The target is a bacterial nucleotidyltransferase domain-containing protein: MDLKQRPKRGTFMCSKSNLNDLLSEVAQYAQEYFGSSLDAVILYGSYARGDADDESDVDIMLLIKRSAEELAAQRKVWTKFGTALDLKYNVFTSFWLQDADTFYSWKDVMPFFNNIIKEGVRIRV

The starting binder is an antibody Fv, with heavy (HC) and light (LC) chains: VH: EVQLQESGAELMKPGASVKISCKATGYSFRSYSPEWIKQRPGHSLEWIGEIFPRKGRLYYNEKVKGKVTFTADASSNTAYMQLSSLTSEDSAVYYCARDNLFGTYWGQGTTLTVSS VL: DIELTQSPATLSVTPGDSVSLSCRASQSVQNLLHWYQQKSHESPRLLIKYESELLSGIPSRFSGSGSGTDFTLSINSVETEDFGVYFCQQHYGVVDTFGGGTKLDIK

Backbone model:
Amino acid sequence: MDLKQRPKRGTFMCSKSNLNDLLSEVAQYAQEYFGSSLDAVILYGSYARGDADDESDVDIMLLIKRSAEELAAQRKVWTKFGTALDLKYNVFTSFWLQDADTFYSWKDVMPFFNNIIKEGVRIRV
Amino acid sequence: EVQLQESGAELMKPGASVKISCKATGYSFRSYSPEWIKQRPGHSLEWIGEIFPRKGRLYYNEKVKGKVTFTADASSNTAYMQLSSLTSEDSAVYYCARDNLFGTYWGQGTTLTVSS
Amino acid sequence: DIELTQSPATLSVTPGDSVSLSCRASQSVQNLLHWYQQKSHESPRLLIKYESELLSGIPSRFSGSGSGTDFTLSINSVETEDFGVYFCQQHYGVVDTFGGGTKLDIK
């Protein structure tokens, strides 16, 4: 990507009520899109820890029982969905599509995955 | 209100390169996500790819790998598509559009003619 | 790539007729299917998004239905301004694709 200047986000901190509504939309869309392949929807990062500010991403991991190659093909759809949520809720969403096999194989050794286990909030699907 | 203004028509020779621009006005940068679509005379629409400047991502149709390069200039709210090694099959109208999740806007189209 | 097959290729009608235009996908695109109208020498115009959501300013005589692989655009009581080419588009796959179009002609 050849982007010369990146603007400030202009977002504000998502309220608890708006965050719950946003996460409900994500969970519903993920269930419709992935069906039985959906393993988990996990909020992580500063919103999960409770220390978010108005520059913070809403960080969401989707654990999927599909190959990393298949998930790479599906990132554009989720980028579009995230952009729509950003506009609706005036936030910055960040989706991480992760194949479940790799996540569970490496969760105890990779710091990023370990943090998801320790700090993440699983969203009821 | 979003408006998309494309650069003017181009007459090019085979083997040359051309850069088509798409300037967006009346919008928040957060919502600017241009996509590029090709239409040859008498043919359907062909998706070339999409840029998400806010997310820092771009996606190309595999069929145009090596032919097309996307760039963007956030300070001027302008997206660019460069086509290289032009052939007569590149002769078409090229549209930029904002993706349909946001109430789709289309540019007026840039006619590219590649003649030998 | 996900192929979209539109039928018929051309449909000749008299104003006042009601018509249905078909779009079939080679695999499920769920509801990520959109309908456009393109009049001669104009850019395409979005009519319906997500299978059935009519855009603001589009006449209510237009409607969309279907899901998965089979989609229909319906025009109840065609008016003279409705003539043109109609395309379906999917956003489910990595590569967006369009159908071949249905030309709506006046009889």

The site centers on the target's helical stretch from Ala72 to Leu87, flanked by Tyr33 and a strand bearing Phe92 and Thr93. Numbering is sequential along each chain, and residues without HC or LC belong to the target. All structures and binding outcomes here are computed, not measured. Each candidate is compared with the working design, the best so far.

## Candidate 1

Problem: Do leucine in place of HC Phe52 and serine in place of HC Pro53 outperform the starting design?

Solution: No, the pair is predicted to underperform, and yields no reliable pose. HC Phe52 rests against Thr79 and Lys80, and HC Pro53 against Leu3. Lost ring packing or a looser CDR-H2 loop could be responsible.

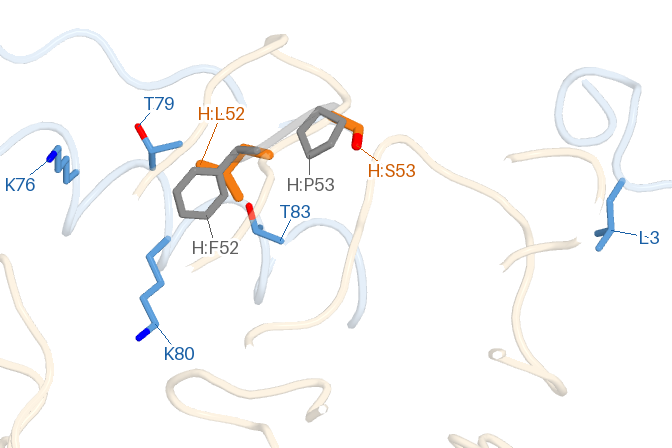
Leucine at HC 52 and serine at HC 53 near Leu3, Thr79 and Lys80, with old side chains gray, new ones orange and target residues blue. The close-ups each come from a single predicted structure, whose polar contacts are dashed; the text goes by what most predictions agree on, which may be fewer bonds.

## Candidate 2

Problem: Does arginine in place of HC Tyr59 strengthen or weaken binding?

Solution: It is predicted to weaken it greatly, leaving the pose uncertain. The tyrosine lies against Arg75, Lys76 and Thr79, hydrogen-bonding to the last. This positive patch probably repels arginine.

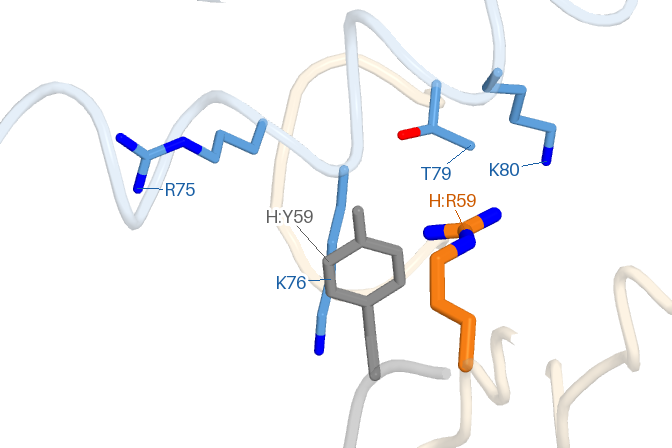
Arginine at HC 59 with Arg75, Lys76, Thr79 and Lys80.

## Candidate 3

Problem: Would I regret ordering valine in place of HC Phe29 with tyrosine in place of HC Arg54?

Solution: Probably; predicted binding gets far worse, with no dependable pose. HC Phe29 touches Pro7, while HC Arg54 pairs with Asp86 and leans on Phe92. Either mutation could be at fault.

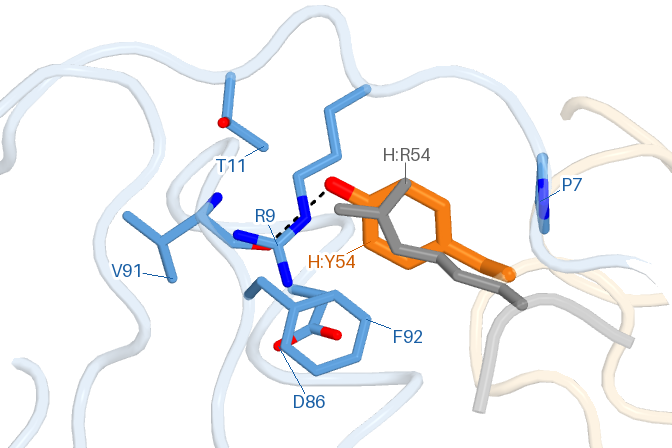
Tyrosine at HC 54 near Asp86, Val91 and Phe92.

## Candidate 4

Problem: Does asparagine in place of LC Val94 sacrifice binding strength?

Solution: No, predicted strength improves greatly, and this becomes the working design. Valine in this CDR-L3 position simply touches Ala73. Asparagine keeps that contact and hydrogen-bonds to the backbone of Ala72, Arg75 and Lys76, while its own backbone bonds to Ala73. An amide can both donate and accept hydrogen bonds, which likely suits this exposed backbone. HC Glu50 also gains a salt bridge to Lys76, though some packing elsewhere is lost.

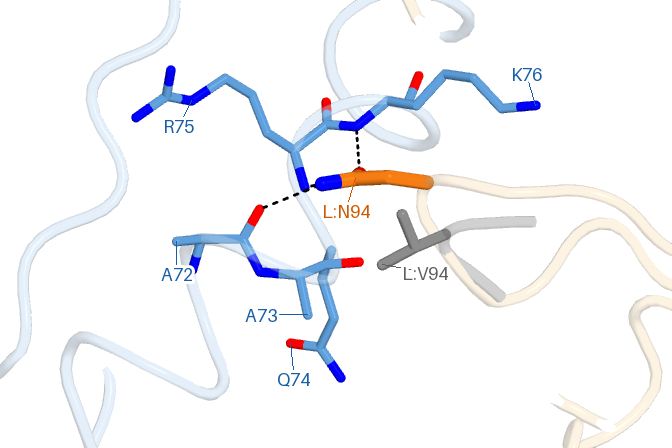
Asparagine at LC 94 beside Ala72 through Lys76.

## Candidate 5

Problem: Do isoleucine in place of HC Arg54 and glutamate in place of HC Arg57 outperform the working design?

Solution: Yes, the pair is predicted to bind better, and both are carried forward. HC Ile54 stays against Phe92 but gives up bonds to Asp86 and the Val91 backbone. HC Glu57 retains the hydrogen bond to Thr79 and turns a like-charge encounter with Arg75 into a salt bridge. That looks favorable, though this candidate cannot apportion credit.

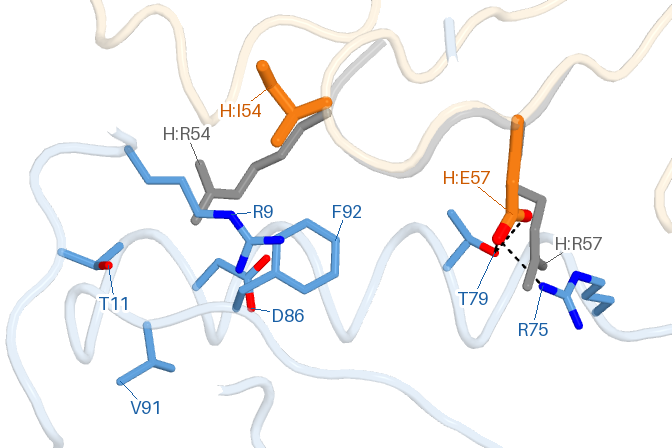
Isoleucine at HC 54 and glutamate at HC 57 with Arg75, Thr79, Asp86 and Phe92.

## Candidate 6

Problem: Do aspartate in place of HC Ser31 and valine in place of LC Gly93 strengthen or weaken binding?

Solution: Neither; predicted binding stays about the same. Aspartate meets Leu87 as serine does, finding no charged partner, and valine, like glycine, only grazes the helix. Neither is kept.

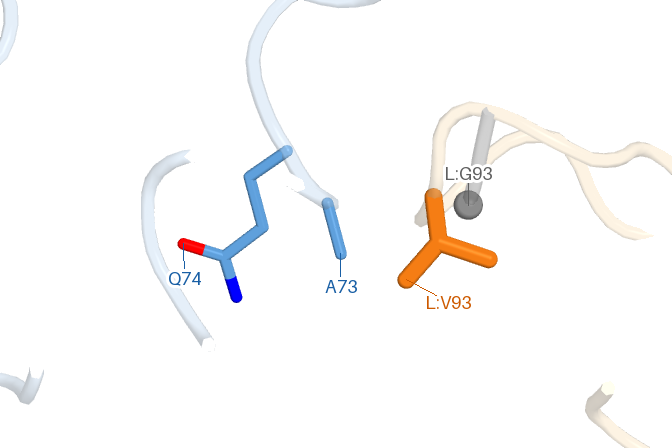
Valine at LC 93 near Ala73 and Gln74.

## Candidate 7

Problem: Is methionine in place of HC Phe52 something I'd regret ordering?

Solution: Probably; predicted binding gets worse. Both side chains lie against Lys76, Thr79 and Lys80, so the contacts alone don't explain it. A flat, rigid ring may fit the lysines' hydrocarbon stems better than a flexible chain.

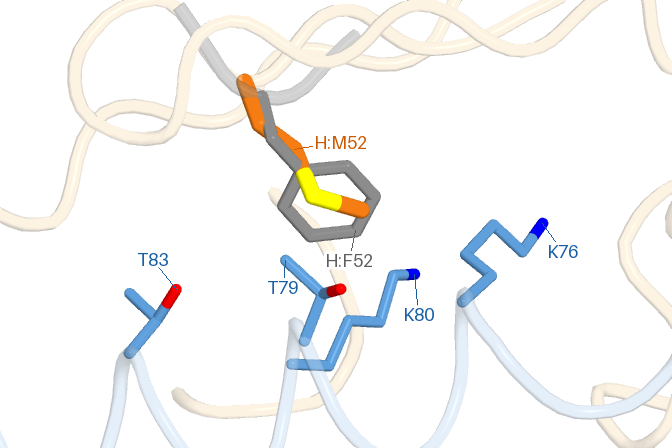
Methionine at HC 52 with Lys76, Thr79 and Lys80.

## Candidate 8

Problem: Does arginine in place of HC Ile54 sacrifice binding strength?

Solution: No, predicted strength is preserved. Arginine leans on Phe92 like isoleucine, without recovering its bridge to Asp86. Since this reversal makes little difference, HC Glu57 probably accounts for candidate 5's gain. Isoleucine stays.

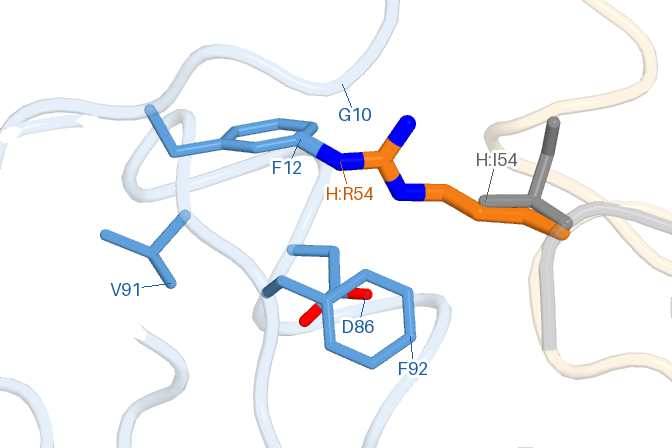
Arginine at HC 54 near Asp86, Val91 and Phe92.

## Candidate 9

Problem: Does aspartate in place of LC His91 outperform the working design?

Solution: No, predicted performance is on par. Histidine only brushes Val77 and Lys80, whereas aspartate forms a salt bridge with Lys80. That lysine already pairs with HC Glu50 and HC Asp99, so another acid may add little.

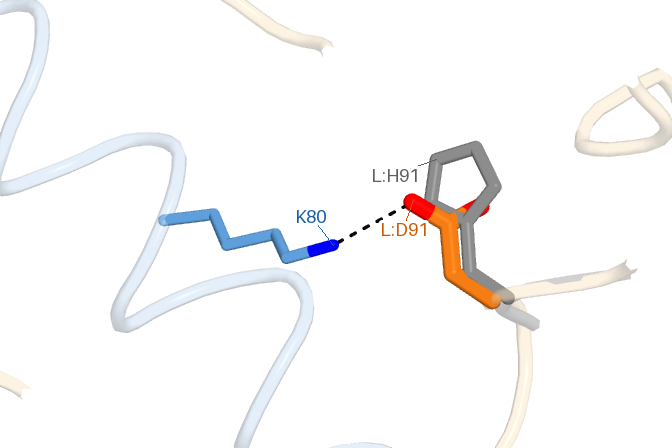
Aspartate at LC 91 with Lys80.

## Candidate 10

Problem: Do histidine in place of LC Leu32 and aspartate in place of LC His91 strengthen or weaken binding?

Solution: Neither; the prediction hardly moves. Histidine takes over leucine's contact with Val77. Aspartate again pairs with Lys80, but HC Glu50 loses its own bridge there, suggesting that one partner merely replaces another.

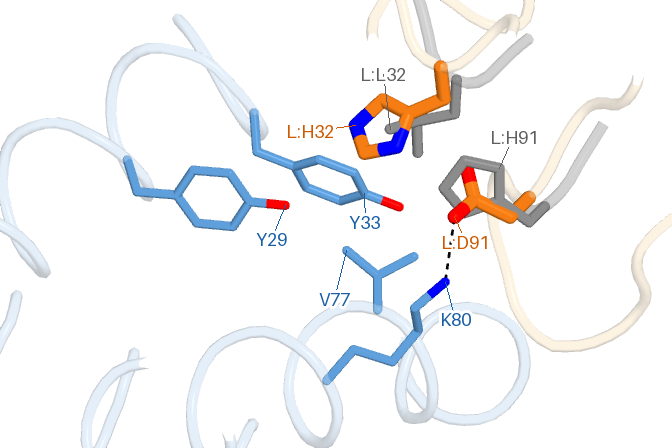
Histidine at LC 32 and aspartate at LC 91 with Tyr33, Val77 and Lys80.

## Candidate 11

Problem: Would I regret ordering tyrosine in place of HC Phe52 with aspartate in place of LC Asn94?

Solution: Probably; predicted binding falls sharply, and no trustworthy pose emerges. The added hydroxyl may crowd the helix at Lys76, Thr79 and Lys80, and aspartate's side chain cannot donate hydrogen bonds to the target backbone as asparagine's can. The two effects cannot be separated.

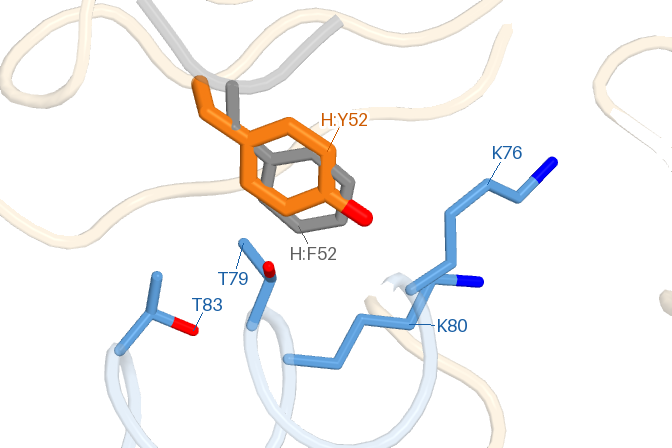
Tyrosine at HC 52 with Lys76, Thr79 and Lys80.

## Candidate 12

Problem: Do glycine in place of HC Phe52 and threonine in place of HC Lys55 sacrifice binding strength?

Solution: Yes, much predicted strength is lost, and the pose is unresolved. Glycine removes the ring from the helix. Threonine is uncharged and probably too short to replace HC Lys55, which pairs with Asp86, hydrogen-bonds to Thr93 and lies along Thr79, Gly82 and Phe92. Either loss could matter.

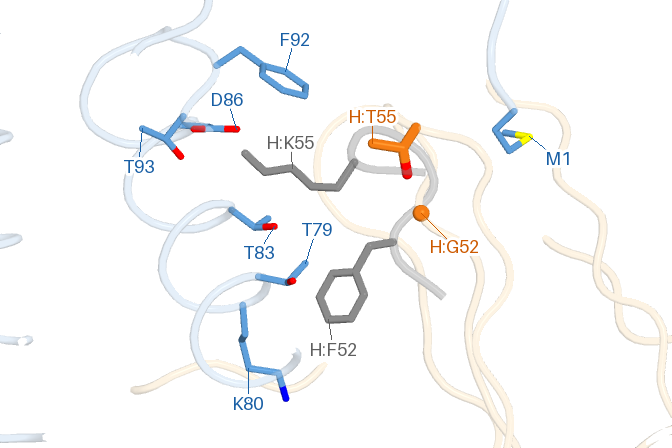
Glycine at HC 52 and threonine at HC 55, laid onto the earlier design's pose, near Thr79, Lys80, Asp86 and Thr93.

## Candidate 13

Problem: Does histidine in place of LC Leu32, on its own, outperform the working design?

Solution: No, the two are predicted to be on par. Histidine leaves Val77 to rest against Tyr29 and Tyr33, hydrogen-bonding to Tyr29. The exchange appears roughly even.

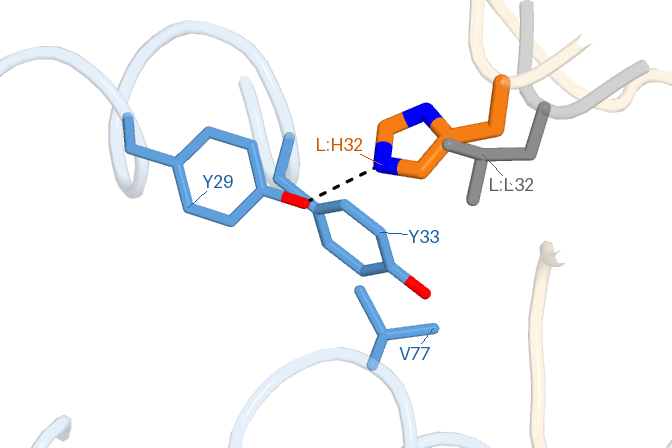
Histidine at LC 32 with Tyr29, Tyr33 and Val77.

## Candidate 14

Problem: Does valine in place of LC Gly93, on its own, strengthen or weaken binding?

Solution: Neither; predicted binding holds steady. Glycine skims Ala73 and Lys76, and valine adds only a glancing touch on Val77, probably burying too little surface to matter.

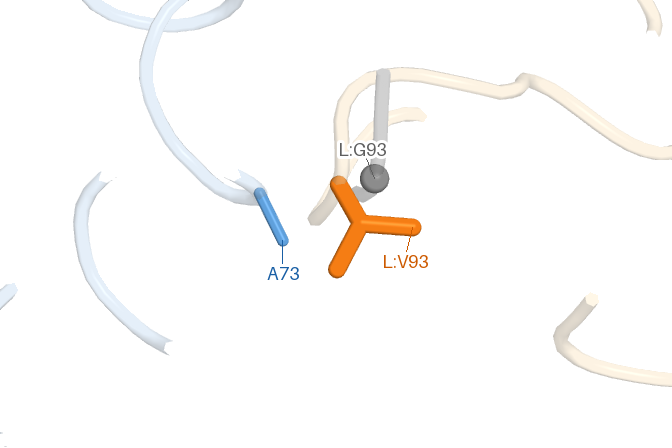
Valine at LC 93 near Ala73.

## Candidate 15

Problem: Is methionine in place of LC Leu55 something I'd regret ordering?

Solution: Not really; predicted binding is essentially unchanged. Neither side chain makes lasting contact with the target from this CDR-L2 position, so leucine stays.

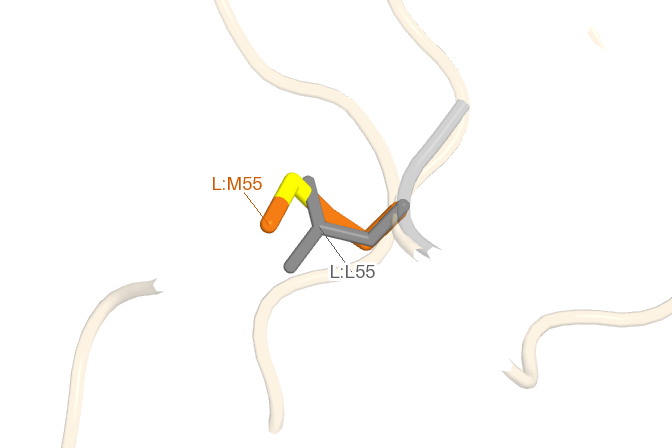
Methionine at LC 55, with no target residue close enough to draw.

## Candidate 16

Problem: Do tyrosine in place of HC Glu57 and lysine in place of HC Asp99 sacrifice binding strength?

Solution: Yes, predicted strength drops. Tyrosine still touches Thr79 but offers Arg75 a hydrogen bond instead of a salt bridge. HC Lys99 replaces the bridge to Lys80 with a hydrogen bond from its own backbone, and brings like charge nearby. Losing these charge pairs is the likely cost, though their shares are unknown.

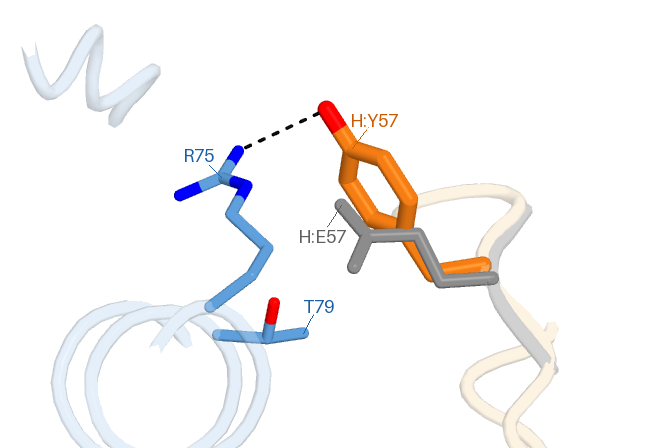
Tyrosine at HC 57 with Arg75 and Thr79.

## What this target wants

The best design is candidate 5, carrying LC Asn94, HC Ile54 and HC Glu57, and predicted to bind far better than the start: VH: EVQLQESGAELMKPGASVKISCKATGYSFRSYSPEWIKQRPGHSLEWIGEIFPIKGELYYNEKVKGKVTFTADASSNTAYMQLSSLTSEDSAVYYCARDNLFGTYWGQGTTLTVSS VL: DIELTQSPATLSVTPGDSVSLSCRASQSVQNLLHWYQQKSHESPRLLIKYESELLSGIPSRFSGSGSGTDFTLSINSVETEDFGVYFCQQHYGNVDTFGGGTKLDIK

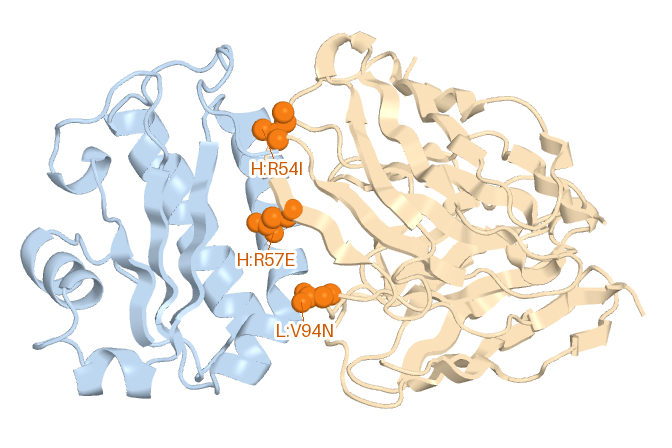
The final complex, target pale blue and binder pale orange, with side chains that differ from the start as orange spheres.

The predictions favor acids facing the helix's positive charges: HC Glu57 for Arg75, LC Asp96 for Lys76, HC Asp99 for Lys80, and HC Glu50 for both lysines. They favor a neutral amide at LC 94 for the backbone around Ala72 to Lys76, and phenylalanine at HC 52 and tyrosine at HC 59 against the helix. HC Lys55, reaching Asp86 and Thr93, looks worth keeping, though it is never changed alone.

HC 54 accepts isoleucine or arginine against Phe92, and the mutations tried at HC 31 and LC 32, 55, 91 and 93 make little predicted difference. Avoid positive charge near Arg75, Lys76 and Lys80, avoid replacing HC Phe52, and expect little from another acid where a lysine already has partners.